The target, a molybdopterin cofactor biosynthesis MoaD-related C-terminal domain-containing protein from Anaerolineae: MRVEREIHGVPAWLLEEYLQSLGGEIGEGRIHGRGWEAWIEKIAPYRIGSLSVGRVRLTLEGDPVEIEQILDKLAWKTLRGGG

The starting minibinder, 76 residues long: HSHRTVRITSLAQITRQIRRAAAAKSIVTLVFLDSRGRSMPVEVDMRKGESVRTIIRNALRIYRNFRAAARDAENQ

Computed backbone of the complex, before any changes:
């Protein structure tokens, strides 16, 4: 299973720390966990009118169950707000 | 070359710096800092005439999200 997510307003170093806290180890330009692999690409900034904020692309590949668990944890930690 | 960079550790600084940039019709980069001094830059271009209130509201949301995310990472 492979998924891509575009993340705004969270810098690459912070996303990397999250993945390490979930059991990832950095190697060969990627982050390797049990049953999953990730990599983070810094891409052109995201514009919100007069604001320009960092934009990153996260790619996750591996076991569907592991990937779904990671995405759930990331949503809790990186998409806080909403009501 | 009139582009300022300002380190941000509070919500009040964001409001103040955006209003200052709006008055000067200038660009300011707000460098959001976490509790450990690590940073996320946000560029704010006040030359475009967008609502100052809207810009402030969006910047505050981004800052709160950054601080919450940074706090969660520190607690791991």
């Amino acid at each position: 299973m492979r998924v891509e997510r575009e993340i705004h307003g969270v810098p690459a170093w912070l996303l990397e720390e999250y993945l390490q806290s979930l059991g990832g180890e950095i190697g060969e330009g990627r982050i390797h966990g049990r049953g999953w692999e990730a990599w983070i690409e810094k891409i052109a900034p995201y514009r919100i009118g007069s604001l320009s904020v960092g934009r990153v692309r996260l790619t996750l590949e591996g076991d569907p169950v592991e990937i779904e668990q990671i995405l759930d944890k990331l949503a809790w930690k990186t998409l806080r707000g909403g009501g | 070359h009139s582009h300022r960079t300002v380190r941000i550790t509070s919500l009040a600084q964001i409001t103040r710096q955006i209003r200052r940039a709006a008055a000067a019709k200038s660009i300011v980069t707000l460098v959001f800092l976490d509790s450990r001094g690590r940073s996320m830059p946000v560029e704010v271009d006040m030359r475009k005439g967008e609502s100052v209130r809207t810009i402030i509201r969006n910047a505050l949301r981004i800052y709160r999200n950054f601080r919450a995310a940074a706090r969660d990472a520190e607690n791991q």

On one side of the site, the binder's third strand pairs with the backbone of target Ser50 and Ser52, around target Leu51. On the other, that strand and the binder's second helix cover a largely hydrophobic target surface that includes Pro11, Trp13, Leu14 and Tyr18. All structures and binding effects here are computed rather than measured. Each variant is compared with the parent sequence, the best design up to that point, and mutations are always in the binder.

Glu43→Ile/Ala69→Pro changes a strand residue whose backbone pairs with target Ser52 and a helix residue that hydrogen-bonds through its backbone to target Tyr18. Predicted affinity falls sharply, and no reliable complex emerges. Proline may disrupt the helix, though the two mutations cannot be judged separately.

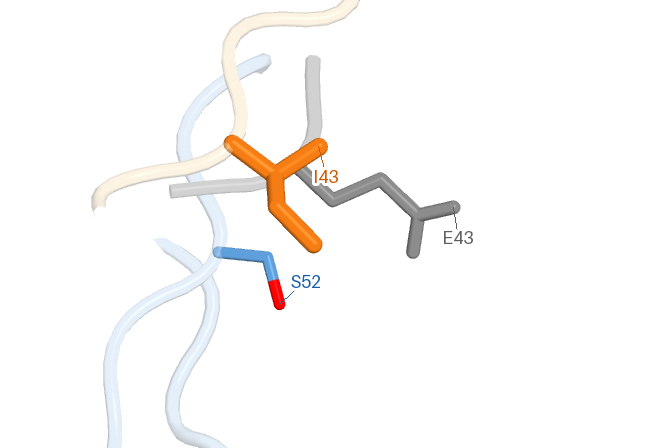
Glu43→Ile beside target Ser52, with the old side chain gray, the new one orange and the target blue. Here and below, any dashes link polar atoms that lie close in one sampled model; only those that persist from model to model count as bonds in the text.

In Glu50→Gln/Phe66→Met, the original loop glutamate hydrogen-bonds to target Ser50, and the phenylalanine rests against target Pro11, Trp13 and Leu14. The modelled interaction gets much weaker, leaving the binder's placement uncertain. Flexible methionine may be a poor substitute for a flat ring on this patch.

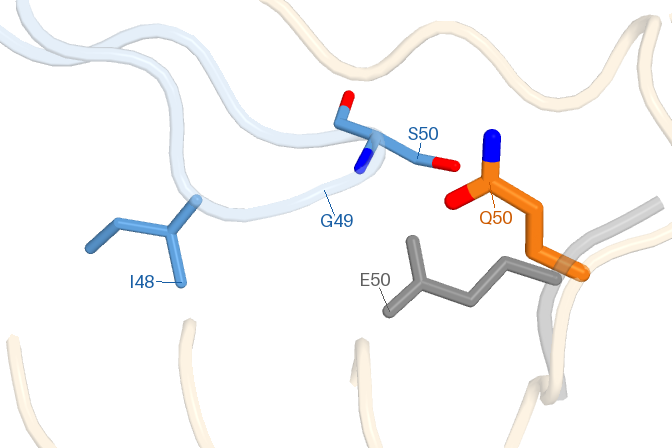
Glu50→Gln with target Ile48, Gly49 and Ser50, overlaid on the parent's pose.

Pro41→Thr/Ala69→Gln replaces a strand proline that grazes target Ser52 and the alanine against target Tyr18. Predicted affinity is far lower. The binder shifts: Thr41 pairs with the backbone of target Gly9, Gln69 only brushes target Leu79 and Arg80, and binder Arg38 and Ser39 lose their hold on the target helix. Glutamine may be too large for the original fit.

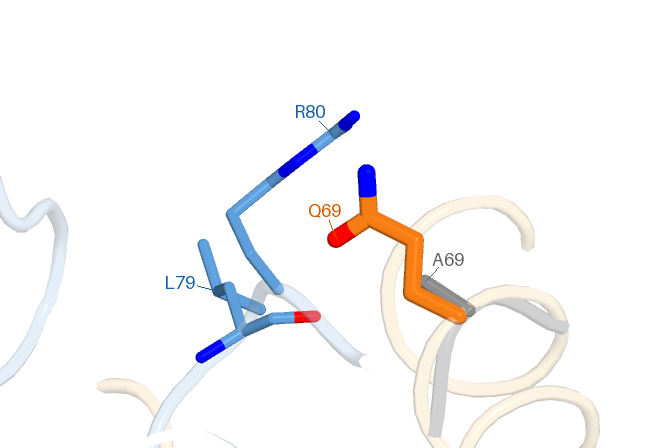
Ala69→Gln near target Leu79 and Arg80, with the parent overlaid on the variant's pose.

Binder Met40 lies across target Gly9, Val10 and Pro11, while binder Ala59 meets target Leu51. Met40→Phe/Ala59→Glu is predicted to weaken binding greatly, with no dependable arrangement. A rigid ring may not fit where methionine does, and a charge beside leucine is probably costly.

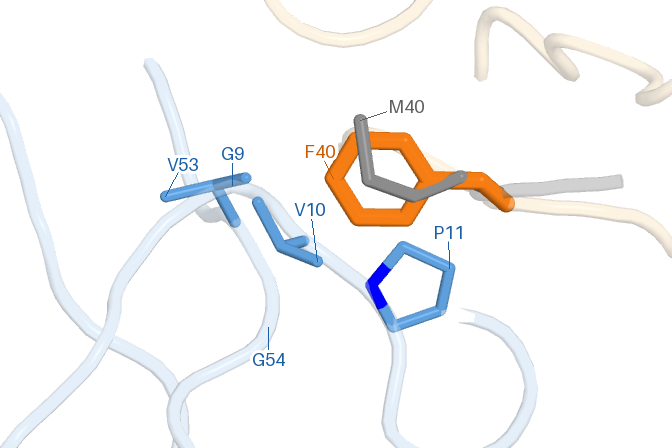
Met40→Phe with target Gly9, Val10, Pro11 and Val53, overlaid on the parent's pose.

Phe66→Met/Gln76→Gly alters the ring against target Trp13 and the terminal residue against target Ser21. Predicted affinity decreases steeply, and the complex is poorly defined. Both variants containing Met66 fare badly, which suggests that the ring matters, although neither isolates it.

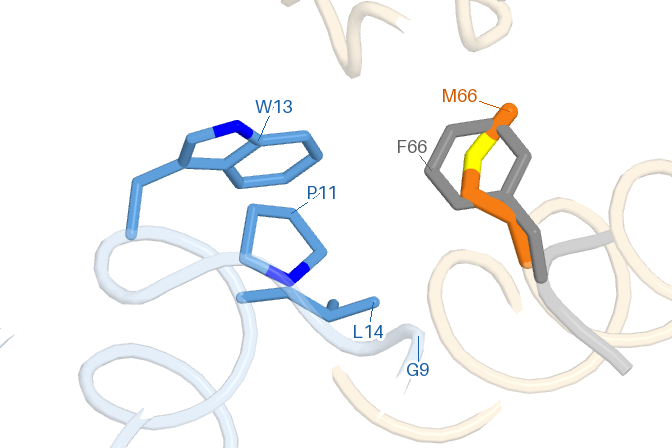
Phe66→Met among target Gly9, Pro11, Trp13 and Leu14.

Leu11→Ala/Asp72→Glu involves a first-helix residue with no steady target contact and an aspartate that skims target Tyr18 and Lys77. Predicted affinity is essentially unchanged, so the starting design remains the parent sequence. The longer Glu72 reaches target Tyr18 and Trp76, but the added contact brings no evident net benefit.

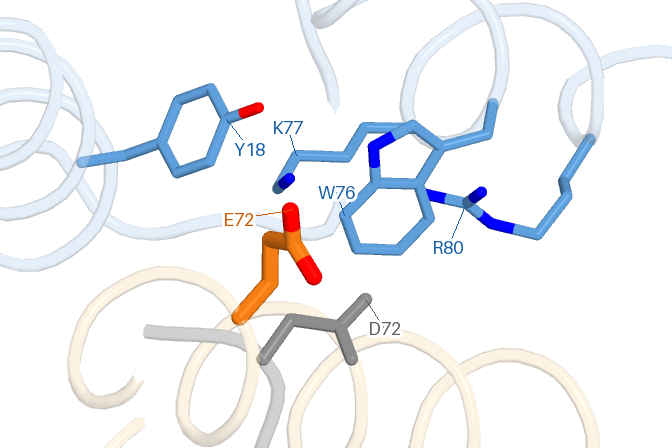
Asp72→Glu with target Tyr18, Trp76, Lys77 and Arg80.

Asp34→Leu/Ala73→Gly changes a second-strand residue at the edge of target Trp13 and a helix residue resting on target Tyr18. Predicted affinity is much lower, with no trustworthy placement. Glycine removes the contacting methyl group and may also loosen the helix.

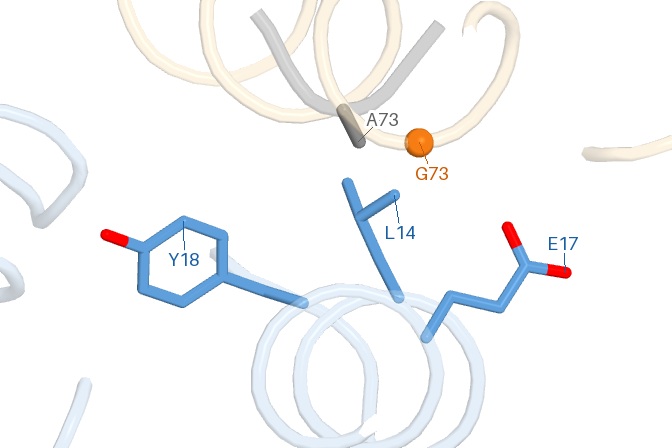
Ala73→Gly facing target Leu14, Glu17 and Tyr18.

Glu43→Arg/Gln76→Met revisits the strand position paired with target Ser52 and the terminus beside target Ser21. Predicted affinity rises, and this variant becomes the parent sequence. Both residues keep the same partners, so the contacts do not explain the gain. Methionine may offer a more hydrophobic surface, but either mutation could be responsible.

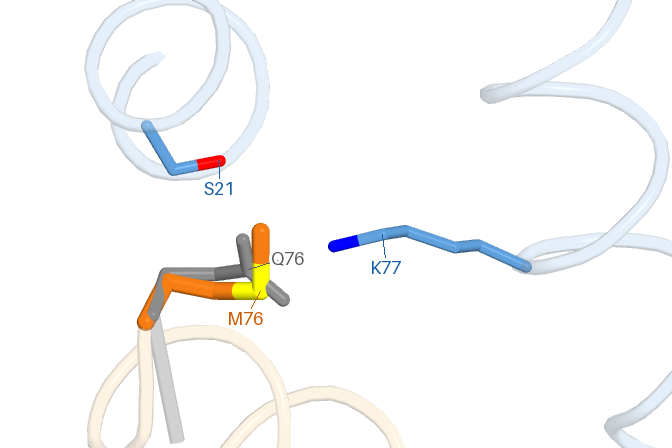
Gln76→Met near target Ser21 and Lys77.

On the binder's second helix, Ile55 sits against target Ser50 and Leu51, and Asn65 lightly contacts target Gly9, Val10 and Thr78. With Ile55→Trp/Asn65→Gln, the modelled interaction gets far weaker and its geometry becomes unreliable. Tryptophan plausibly crowds the target beside the paired strands.

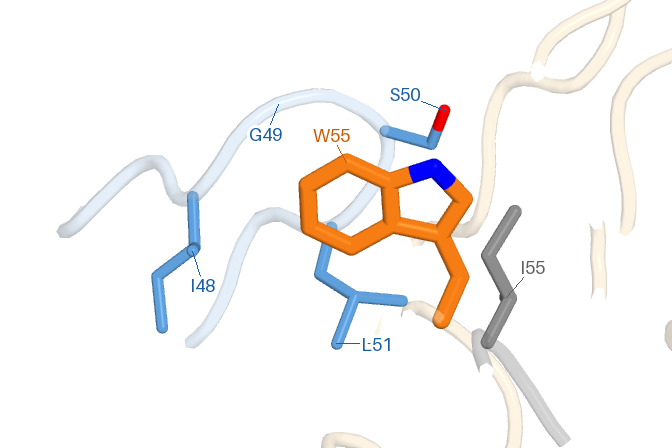
Ile55→Trp beside target Ile48, Gly49, Ser50 and Leu51.

Met40→Val/Arg43→Pro affects the side chain spanning target Gly9 to Pro11 and the backbone bonded to target Ser52. Predicted affinity falls a long way, and no convincing complex forms. Proline lacks the amide hydrogen used in strand pairing, and valine may be too short to replace methionine.

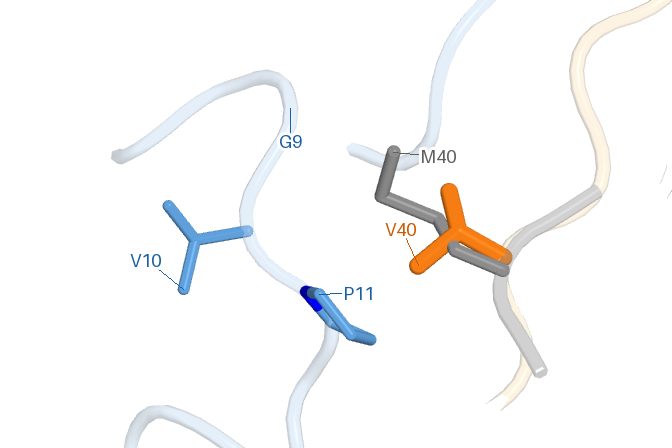
Met40→Val with target Gly9, Val10 and Pro11, overlaid on the parent's pose.

Glu50→Pro/Ala70→Pro replaces the loop's hydrogen-bonding partner for target Ser50 and a helix residue just reaching target Leu14. The pair is predicted to weaken binding severely, and the binder has no clear position. Likely causes are the loss of glutamate's hydrogen bonds and a kinked helix.

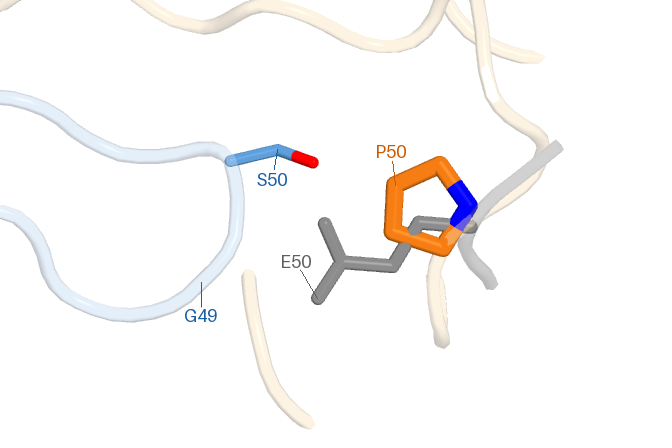
Glu50→Pro next to target Gly49 and Ser50.

Binder Arg38 lies against target Trp13 and forms a salt bridge with target Glu17, while binder Val44 contacts target Leu51. Arg38→Leu/Val44→Thr gives far lower predicted affinity and an uncertain structure. Leucine cannot keep the salt bridge, and threonine brings a hydroxyl into a hydrophobic contact, so both may contribute.

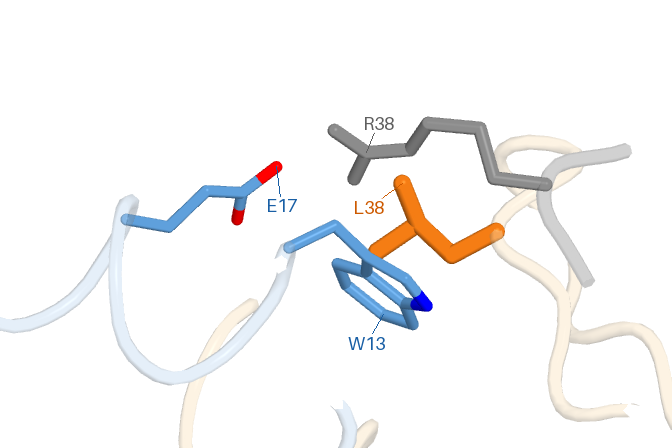
Arg38→Leu with target Trp13 and Glu17.

Ser39→Gly/Lys48→Leu changes a strand residue whose backbone hydrogen-bonds to target Trp13 and a loop lysine close to target Arg47. Predicted affinity increases, and both mutations join the parent sequence. Gly39 keeps the hydrogen bond, while Leu48 makes only glancing contact. Binder Asp34 now meets target Trp13, and binder Val42 gains contact with target Leu51 as binder Ala59 largely loses it. Binder Glu50 also leaves target Gly49. Relief of repulsion between positive charges is a plausible reason, though glycine may also let the strand adjust.

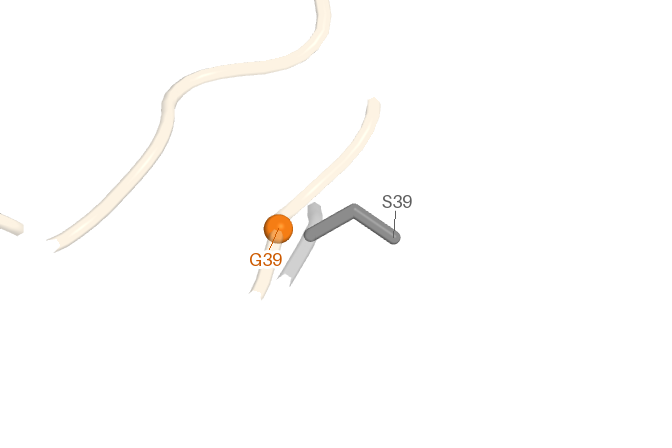
Ser39→Gly, with no target residue near enough to be drawn.

Val6→Ala/Ala73→Val combines a first-strand position lacking steady target contact with the alanine on target Tyr18. The modelled interaction gets stronger, and the parent sequence takes both mutations. Val73 touches target Leu14 and Glu17 as well as Tyr18, while Ala6 gains no partner. Fuller packing is the likely explanation, consistent with the earlier Gly73 variant, although the effect is not isolated.

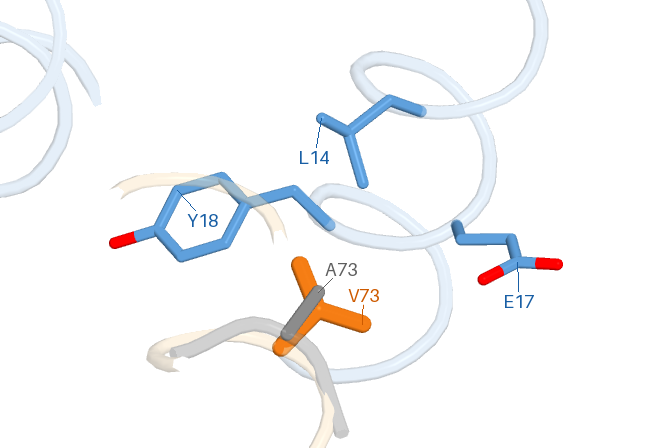
Ala73→Val facing target Leu14, Glu17 and Tyr18.

Glu50→Val/Asn65→Ser exchanges the glutamate bonded to target Ser50 and the asparagine grazing target Gly9, Val10, Lys77 and Thr78. Predicted affinity decreases. Val50 only brushes target Ser50, Ser65 has no steady partner, and binder Val42 and Ile62 lose contact with target Leu51 and Ile48, respectively. The missing hydrogen bonds may loosen this side of the interface.

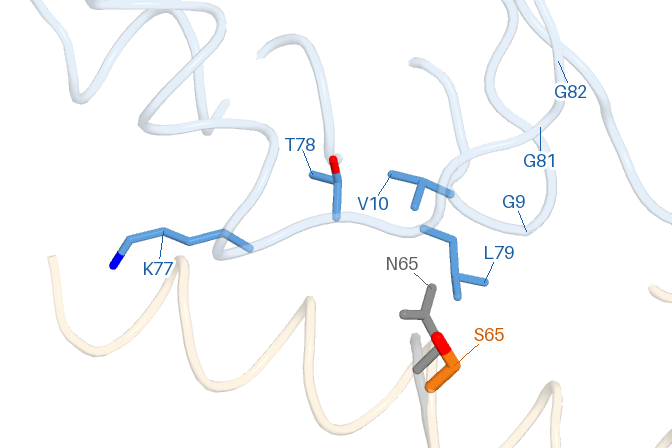
Asn65→Ser with nearby target residues, including Gly9, Val10, Lys77 and Thr78.

Ala59→Lys/Asp72→His changes an alanine at the fringe of target Leu51 and an aspartate that now rests against target Trp76 and forms a salt bridge with target Lys77. Predicted affinity falls heavily, without a credible bound structure, and neither mutation is kept. Histidine probably forfeits the salt bridge, while lysine, like glutamate earlier, puts bulk and charge near a leucine.

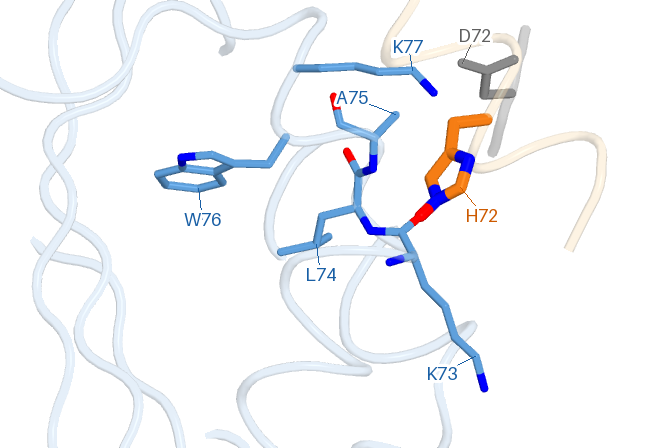
Asp72→His beside the target stretch from Lys73 to Lys77.

The best design carries Val6→Ala/Ser39→Gly/Glu43→Arg/Lys48→Leu/Ala73→Val/Gln76→Met, with a confidently modelled interface and much higher predicted affinity than the start: HSHRTARITSLAQITRQIRRAAAAKSIVTLVFLDSRGRGMPVRVDMRLGESVRTIIRNALRIYRNFRAAARDVENM

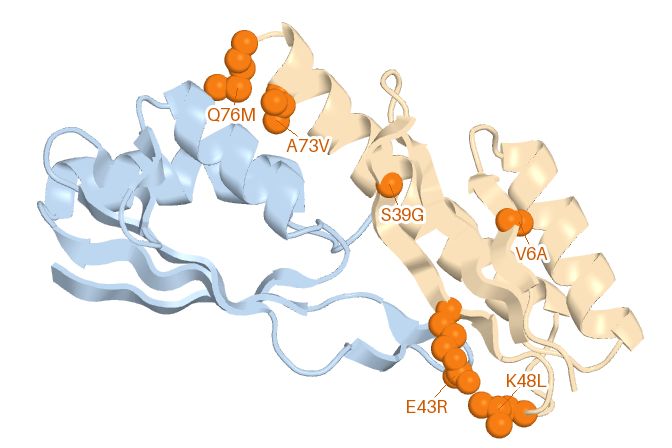
The whole final complex, with the target pale blue, the binder pale orange and side chains that differ from the start as orange spheres.

Against this target, the predictions favor a binder strand whose backbone at positions 43 and 45 pairs with target Ser52 and Ser50. Hydrophobic Val42 and Val44 on that strand cover target Leu51, and flexible binder Met40 spans target Gly9 to Pro11. In the adjoining binder loop, they favor a hydrogen-bonding glutamate at 50 and an uncharged residue at 48, near target Arg47.

Over the target helices, the favored binder has an aromatic ring at 66 against target Trp13 and Leu14, a compact hydrophobic residue such as valine at 73 against target Tyr18, and methionine at 76 reaching target Tyr18, Ser21 and Leu22. Binder Arg38 and Asp72 supply complementary charges for target Glu17 and Lys77.

Because the mutations come in pairs, these individual preferences remain inferences. With that caution, the predictions argue against new prolines in the binder's pairing strand or second helix, large side chains at 55 or 69, charge at 59, and substitutions that give up either salt bridge.